Researcher: The target is a DUF982 domain-containing protein from Mesorhizobium alhagi, possibly just one domain of it, and the binder is a nanobody.

Target sequence: MATLEDRPFDQGVCVHGLRAGDVCNISSAREAAEWLVYEWPAETKNSDKARDARQACLAALEGAGETEDARLAFRAAAKEAGIFIGDVDRVPARDMKRKR

Starting nanobody: EVQLVESGGGQVETGGSLRLSCQASGSTSSINYMAWFRQRPGKEREFVATIFFGTGFKTYGSSVKGRFTISRDNAKSTVYLQMNSLKPEDTAVYYCYAKQGLVESWGQGTQVTVSS

This is the structural model for those sequences.
């Protein structure tokens, strides 16, 4: 299988999880893609914006797209889905990072 | 599994336009996306534009966004790159690229030269 290097976002996108109280700072194209596949609200999972976000993240991971386009597409899909909380400036602290 | 043939390269003055074409042939039914890359003199090959065959989603490199447009022939596995407002910095060999699952295919490249 091809190995894909992650693509960190310059700004994180903070979103609600499916469980009440869950919050995650999505800080890379890989994390965004995983959230879009596994943690997305059913009502918007197949929307155009959700599909565009998945494709933008894939393109960025494969070097055939800009990482900022993936971030913006994820952010727009999160707003449509009602889970967007806010942007997070580039985070140097390890305890703000939840996963790659 | 696919063969890619670029055309439409050439020389143009600053501010001009060119349209590149890339025709895919062979086993084209499984193409996930096609893209354009370029290699400027003395630089590494860089991403220019991608179009996904499923939804038609498009993405662009930051240096060309707003000036270049990628598009696809609905009936054929042919992709175009419309390049407007060309600058000397756009001078490069432009390569067509196709992704089919794990399989990558590259064209031989076409030269674009933008004179001052």

Where does the nanobody sit?

Modeller: On a helix, the short loop after it and the start of the next helix, a surface mixing acidic residues with small ones. Every structure here, and every gain or loss in binding, is a computed estimate rather than a measurement. Numbering is sequential along each chain, not an antibody scheme.

The nanobody's CDR2 lies along the target helix, while its framework residues F37 and F47 cover target A64 in the loop. Binder Y33, T50 and T59 hydrogen-bond to target E62, the A64 backbone and D69, respectively. Each mutation is in the nanobody, and each design is compared with the best so far, the template.

Researcher: What does F52→H + F57→Y do in CDR2?

Modeller: It gives a much poorer predicted binder. In the template, binder F52 rests on target Q55 and A59, and binder F57 on target D52 and A56. Both replacements are more polar, which may suit these alanine-containing patches less well. The design has no reliable pose, and I cannot separate the two effects.

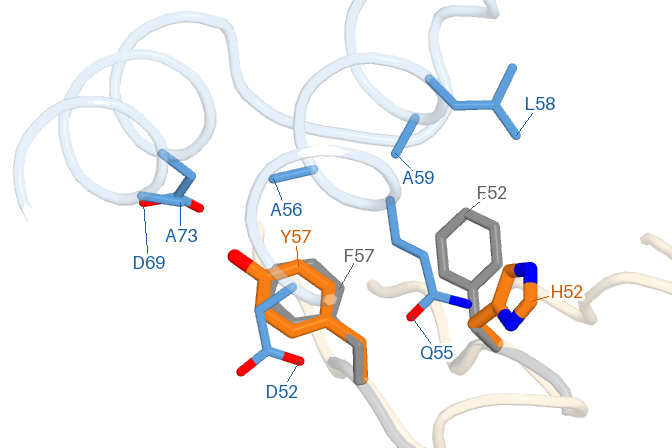
F52→H + F57→Y laid onto the template's pose near target D52, Q55, A56 and A59, with old side chains gray, new ones orange and target residues blue. In every panel, a dashed line is a polar contact in that particular model; the text follows the consensus of the predictions, so the two can differ.

Researcher: And T59→D, further along CDR2?

Modeller: Predicted binding is sharply reduced. Binder T59 hydrogen-bonds to target D69. Aspartate would replace that hydroxyl donor with a negative charge facing another, a likely reason why no dependable pose emerges.

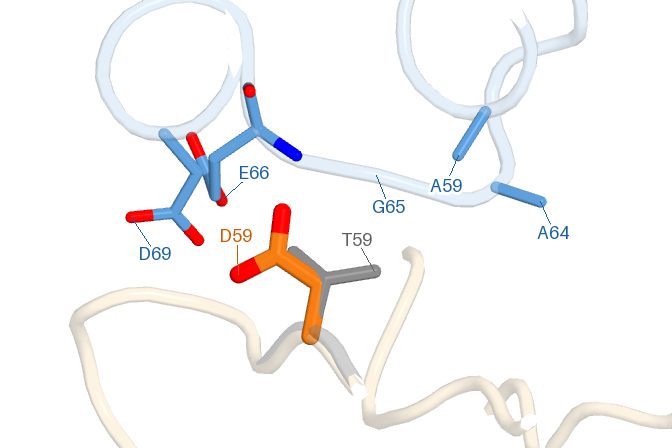
T59→D overlaid on the template's pose beside target G65, E66 and D69.

Researcher: How about Y33→F in CDR1?

Modeller: That is expected to hurt badly. Binder Y33 lies against target A64 and hydrogen-bonds to E62. Phenylalanine keeps the ring and drops only the hydroxyl, yet the pose becomes uncertain, suggesting that this bond is an anchor.

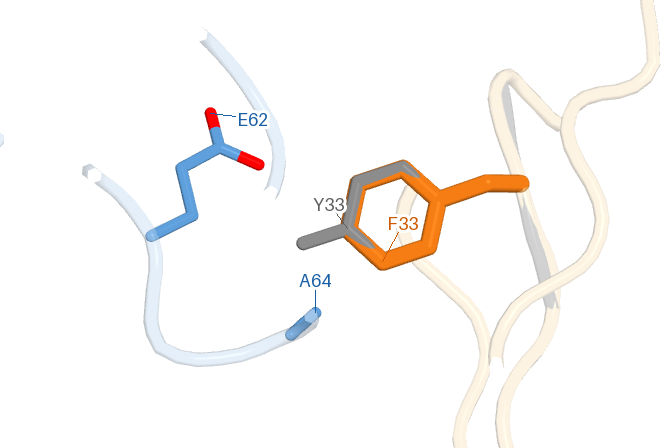
Y33→F placed on the template's pose with target E62 and A64.

Researcher: What happens with F57→I?

Modeller: The modelled interface deteriorates greatly, with no convincing placement. Isoleucine is still hydrophobic, but its branched shape probably cannot reproduce the flat face that the ring lays over target D52 and A56.

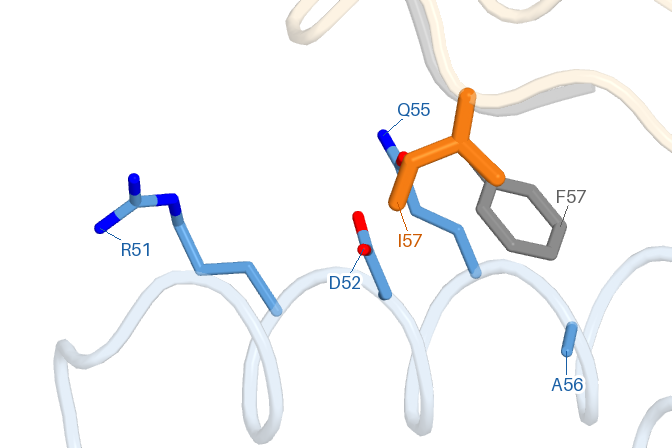
F57→I superposed on the template's pose near target D52, Q55 and A56.

Researcher: And F52→W?

Modeller: It underperforms in silico by a wide margin. The larger indole may not fit where phenylalanine meets target Q55 and A59, though without a trustworthy pose that remains an inference.

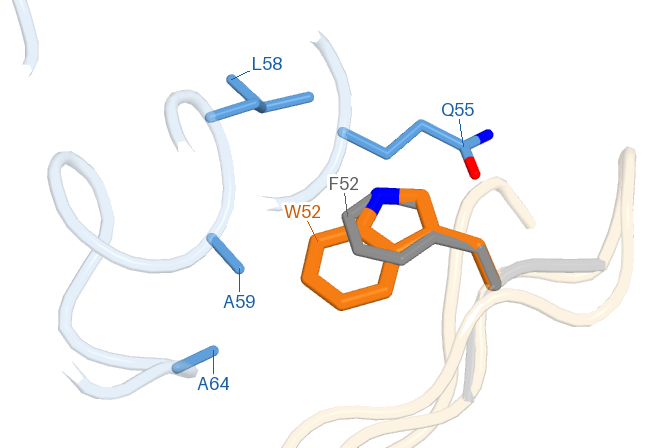
F52→W on the template's pose, alongside target Q55, L58 and A59.

Researcher: What about Y33→D + T59→D?

Modeller: This is a far poorer predicted binder, and its position on the target is unresolved. The binder's hydrogen-bond donors to target E62 and D69 both become carboxylates, which should repel those partners. T59→D is damaging alone, so the pair says little about Y33→D itself.

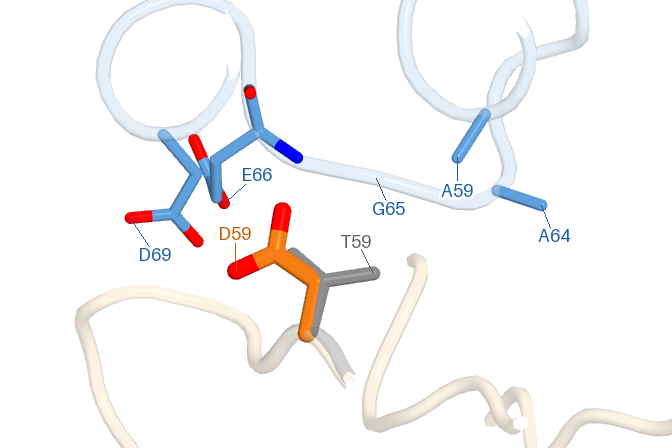
The T59→D mutation of this pair, overlaid on the template's pose near target E66 and D69.

Researcher: How does F52→V fare?

Modeller: Predicted binding is heavily reduced, and no firm pose is found. Valine is probably too short to span target Q55 and A59. Since tryptophan also does badly, the position seems to need phenylalanine's particular size and shape.

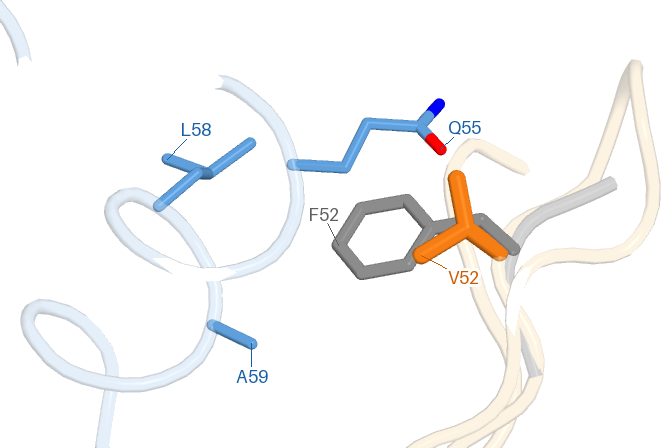
F52→V laid onto the template's pose by target Q55, L58 and A59.

Researcher: And its neighbour, F53→I?

Modeller: That is a better predicted binder and becomes the template. Neither phenylalanine nor isoleucine makes a lasting contact with the target here, so the contacts do not explain the gain. An effect on the shape of CDR2 is possible.

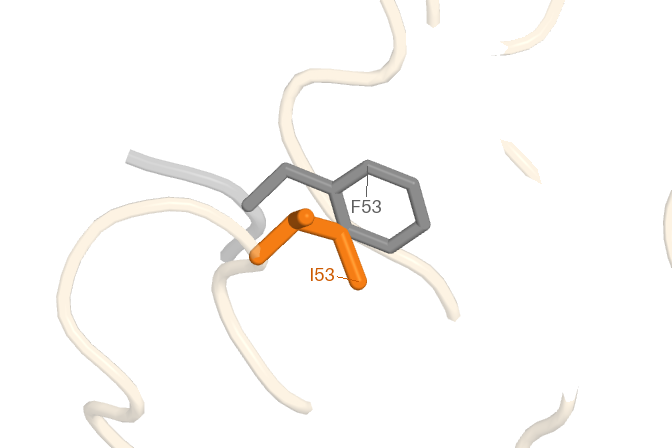
F53→I in close-up, with no target residue near enough to be drawn.

Researcher: What does F57→V do?

Modeller: It is expected to hurt severely. In the new template, binder F57 covers target D52, Q55 and A56, whereas the valine design has no credible pose. As with isoleucine, a smaller branched side chain seems unable to replace the ring.

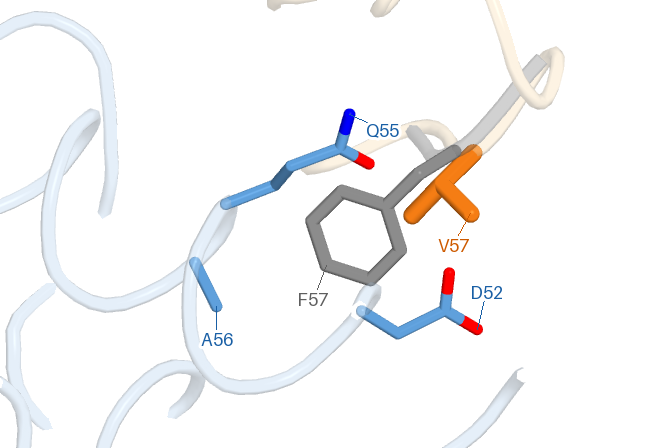
F57→V set on the template's pose near target D52, Q55 and A56.

Researcher: What about N32→D + G54→H?

Modeller: The modelled interface improves greatly, and both mutations join the template. Binder N32 only grazes target L58, while D32 rests against target Q55. Binder G54 has no persistent contact, but H54 lies against target D48, R51 and D52, hydrogen-bonding to R51 and, through its own backbone, to D52.

The pose shifts too. Binder Y33 gains target A59, and binder F52 gains target D52 and A56. Binder T55 gives up target R51 and Q55, and binder F57 leaves target D52. Histidine can both donate and accept hydrogen bonds, which plausibly suits this patch of mixed charge, but neither mutation appears alone, so the credit belongs to the pair.

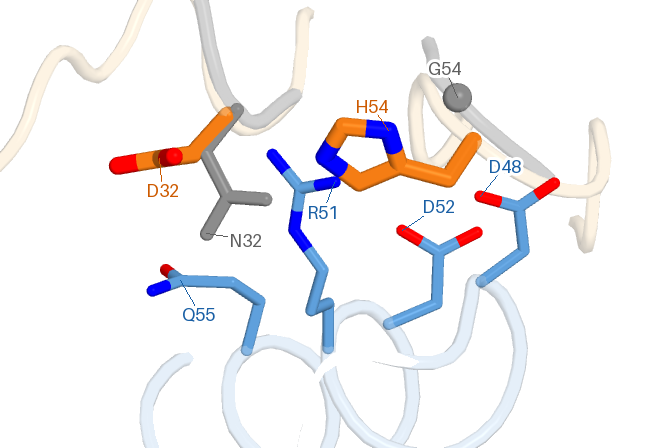
N32→D + G54→H with target D48, R51, D52 and Q55, the old binder laid onto the new pose.

Researcher: And T59→P?

Modeller: It strongly underperforms in silico, leaving no secure pose. Binder T59 now sits against target G65 and D69, hydrogen-bonding to D69 and the E66 backbone. Proline has neither a hydroxyl nor a backbone NH, and may distort the strand. Like aspartate, it removes a donor that this acidic spot appears to need.

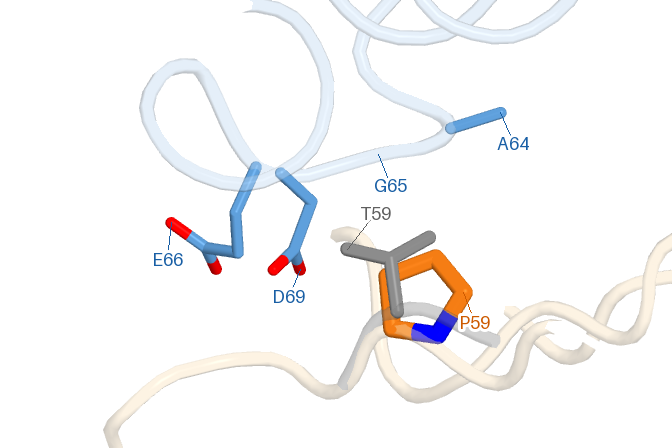
T59→P in close-up with target A64, G65, E66 and D69.

Researcher: What does I53→T give?

Modeller: Predicted binding is improved, so T53 enters the template. Both side chains merely brush target D52, and no new contact accounts for the result. Going from phenylalanine to isoleucine to threonine, a smaller, less greasy residue may simply suit a position with so little to bury against the target.

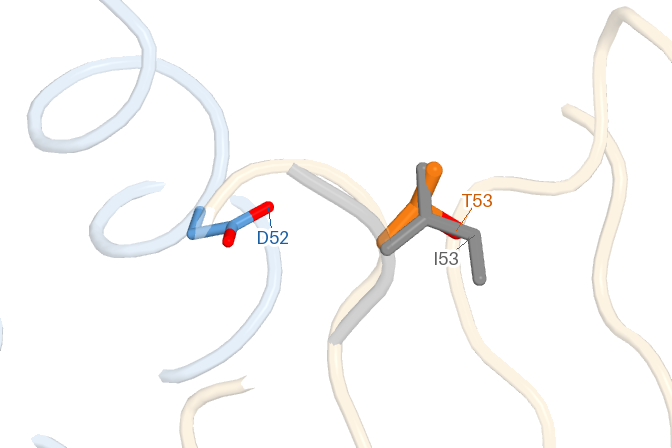
I53→T shown beside target D52.

Researcher: How about T55→H + G56→K?

Modeller: The modelled interface deteriorates drastically, and the binder has no well-defined placement. In the template, binder T55 nestles against target D48, K49 and D52, hydrogen-bonding to D52 through both side chain and backbone. Binder G56 only skims that aspartate. Histidine could disrupt those bonds, or losing glycine could strain the turn; the pair cannot tell us which.

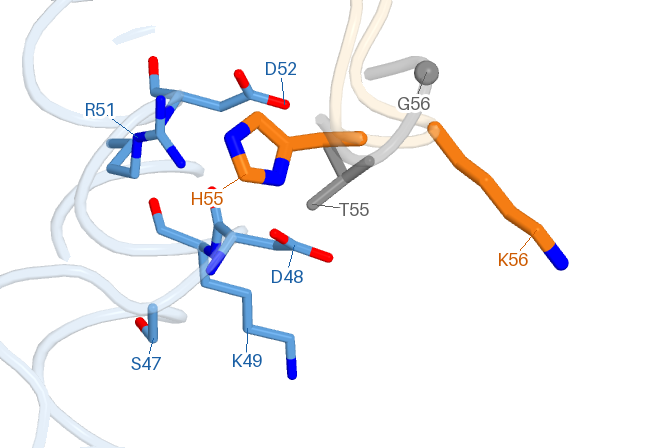
T55→H + G56→K overlaid on the template's pose near target D48, K49, R51 and D52.

Researcher: And Y33→N + K99→R?

Modeller: Together they make a much poorer predicted binder, without a reliable pose. Both positions engage target E62, binder Y33 by a hydrogen bond and K99, in CDR3, by a salt bridge. Asparagine probably lacks the reach, and loses the ring covering target A59 and A64. Arginine keeps the charge in a different shape, but its own effect is unknown.

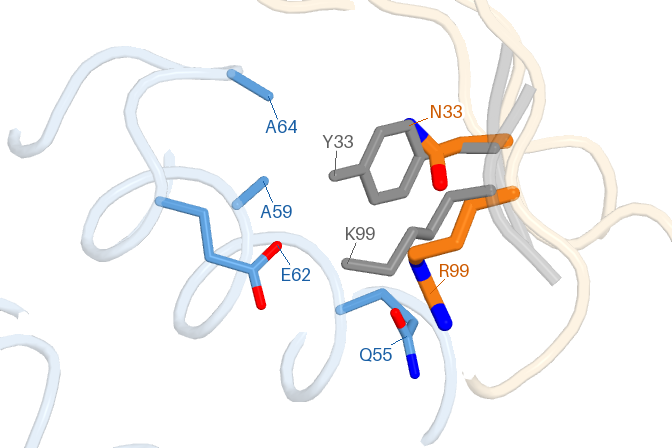
Y33→N + K99→R placed on the template's pose around target A59, E62 and A64.

Researcher: What happens with H54→R?

Modeller: Predicted binding is greatly reduced. Histidine's contacts with target D48, R51 and D52 give way to an arginine close to target R51, so repulsion is a likely cause. Binder D32, Y33 and F52 also lose their contacts with target Q55, A59 and D52, respectively. Binder F57 picks up target A56, and binder K65 forms a salt bridge with target D69, but these do not compensate.

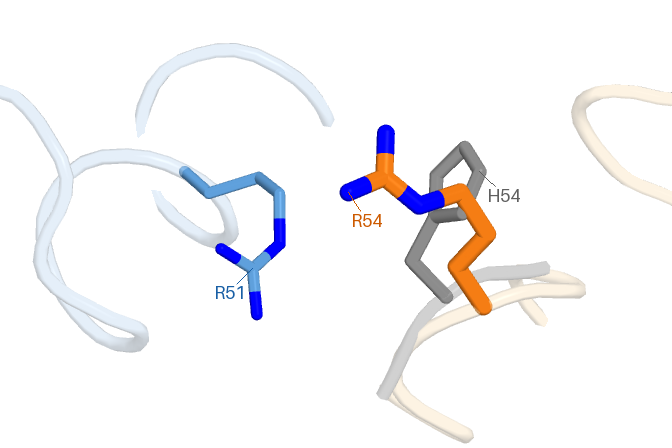
H54→R beside target R51, with the old binder laid onto the new pose.

Researcher: What about D32→S + Y33→L?

Modeller: That is expected to hurt a great deal, and the pose is uncertain. Serine may not preserve the contact of binder D32 with target Q55. Leucine might cover target A59 and A64 but cannot hydrogen-bond to E62. That fits the other changes to Y33, though the serine could contribute.

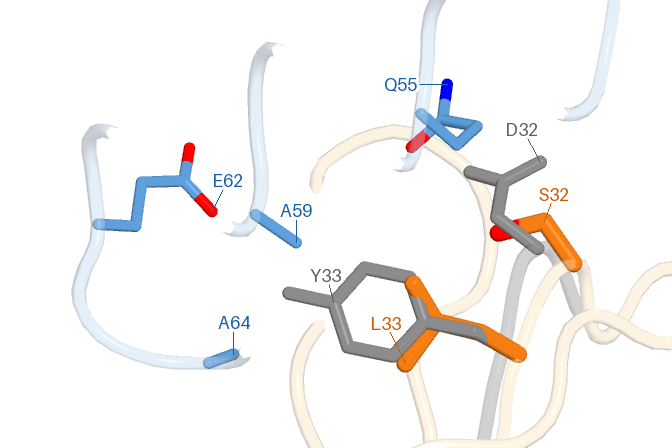
D32→S + Y33→L superposed on the template's pose near target Q55, A59, E62 and A64.

Researcher: And Y33→F + F57→Y?

Modeller: It underperforms heavily in silico, with no dependable placement. Binder position 33 again loses the hydroxyl that bonds to target E62. Binder F57 now lies against target D69 and A73, where an added hydroxyl might or might not fit. Y33→F alone is harmful in the starting design and could be enough to explain this.

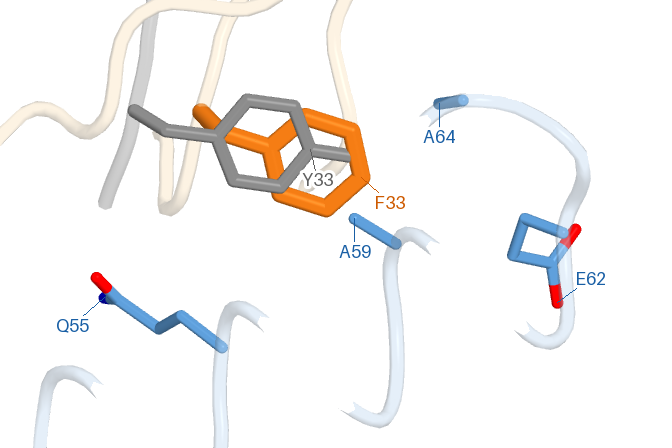
The Y33→F mutation of this pair, with target Q55, A59, E62 and A64.

Researcher: Which design comes out best overall?

Modeller: The one carrying N32→D + F53→T + G54→H, with position 53 reached by way of isoleucine. It is a far better predicted binder than the start, and its interface is modelled with confidence.

Final nanobody: EVQLVESGGGQVETGGSLRLSCQASGSTSSIDYMAWFRQRPGKEREFVATIFTHTGFKTYGSSVKGRFTISRDNAKSTVYLQMNSLKPEDTAVYYCYAKQGLVESWGQGTQVTVSS

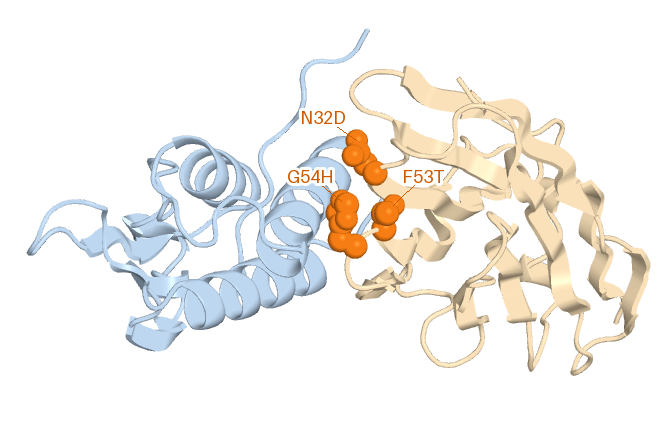
The whole final complex, with the target pale blue, the binder pale orange and side chains that differ from the start as orange spheres.

Researcher: So what does this target want from a binder?

Modeller: The predictions favor hydrogen-bond donors facing its acidic residues: binder Y33 and K99 at target E62, binder T59 at target D69, and binder T55 at target D52. They favor phenylalanine over its alanine-containing patches, with binder F52 on target A56 and A59 and binder F57 by target A73. Binder F37, F47 and T50 hold the loop around target A64 in the model, though no design varies them.

They also favor binder H54 against target D48, R51 and D52, in combination with binder D32 at target Q55, and a small polar residue at binder position 53. They argue against removing the Y33 hydroxyl, resizing F52, replacing F57 with a branched side chain, or putting proline at binder position 59. Above all, they disfavor like charges face to face: an acid opposite target D69, or an arginine beside target R51.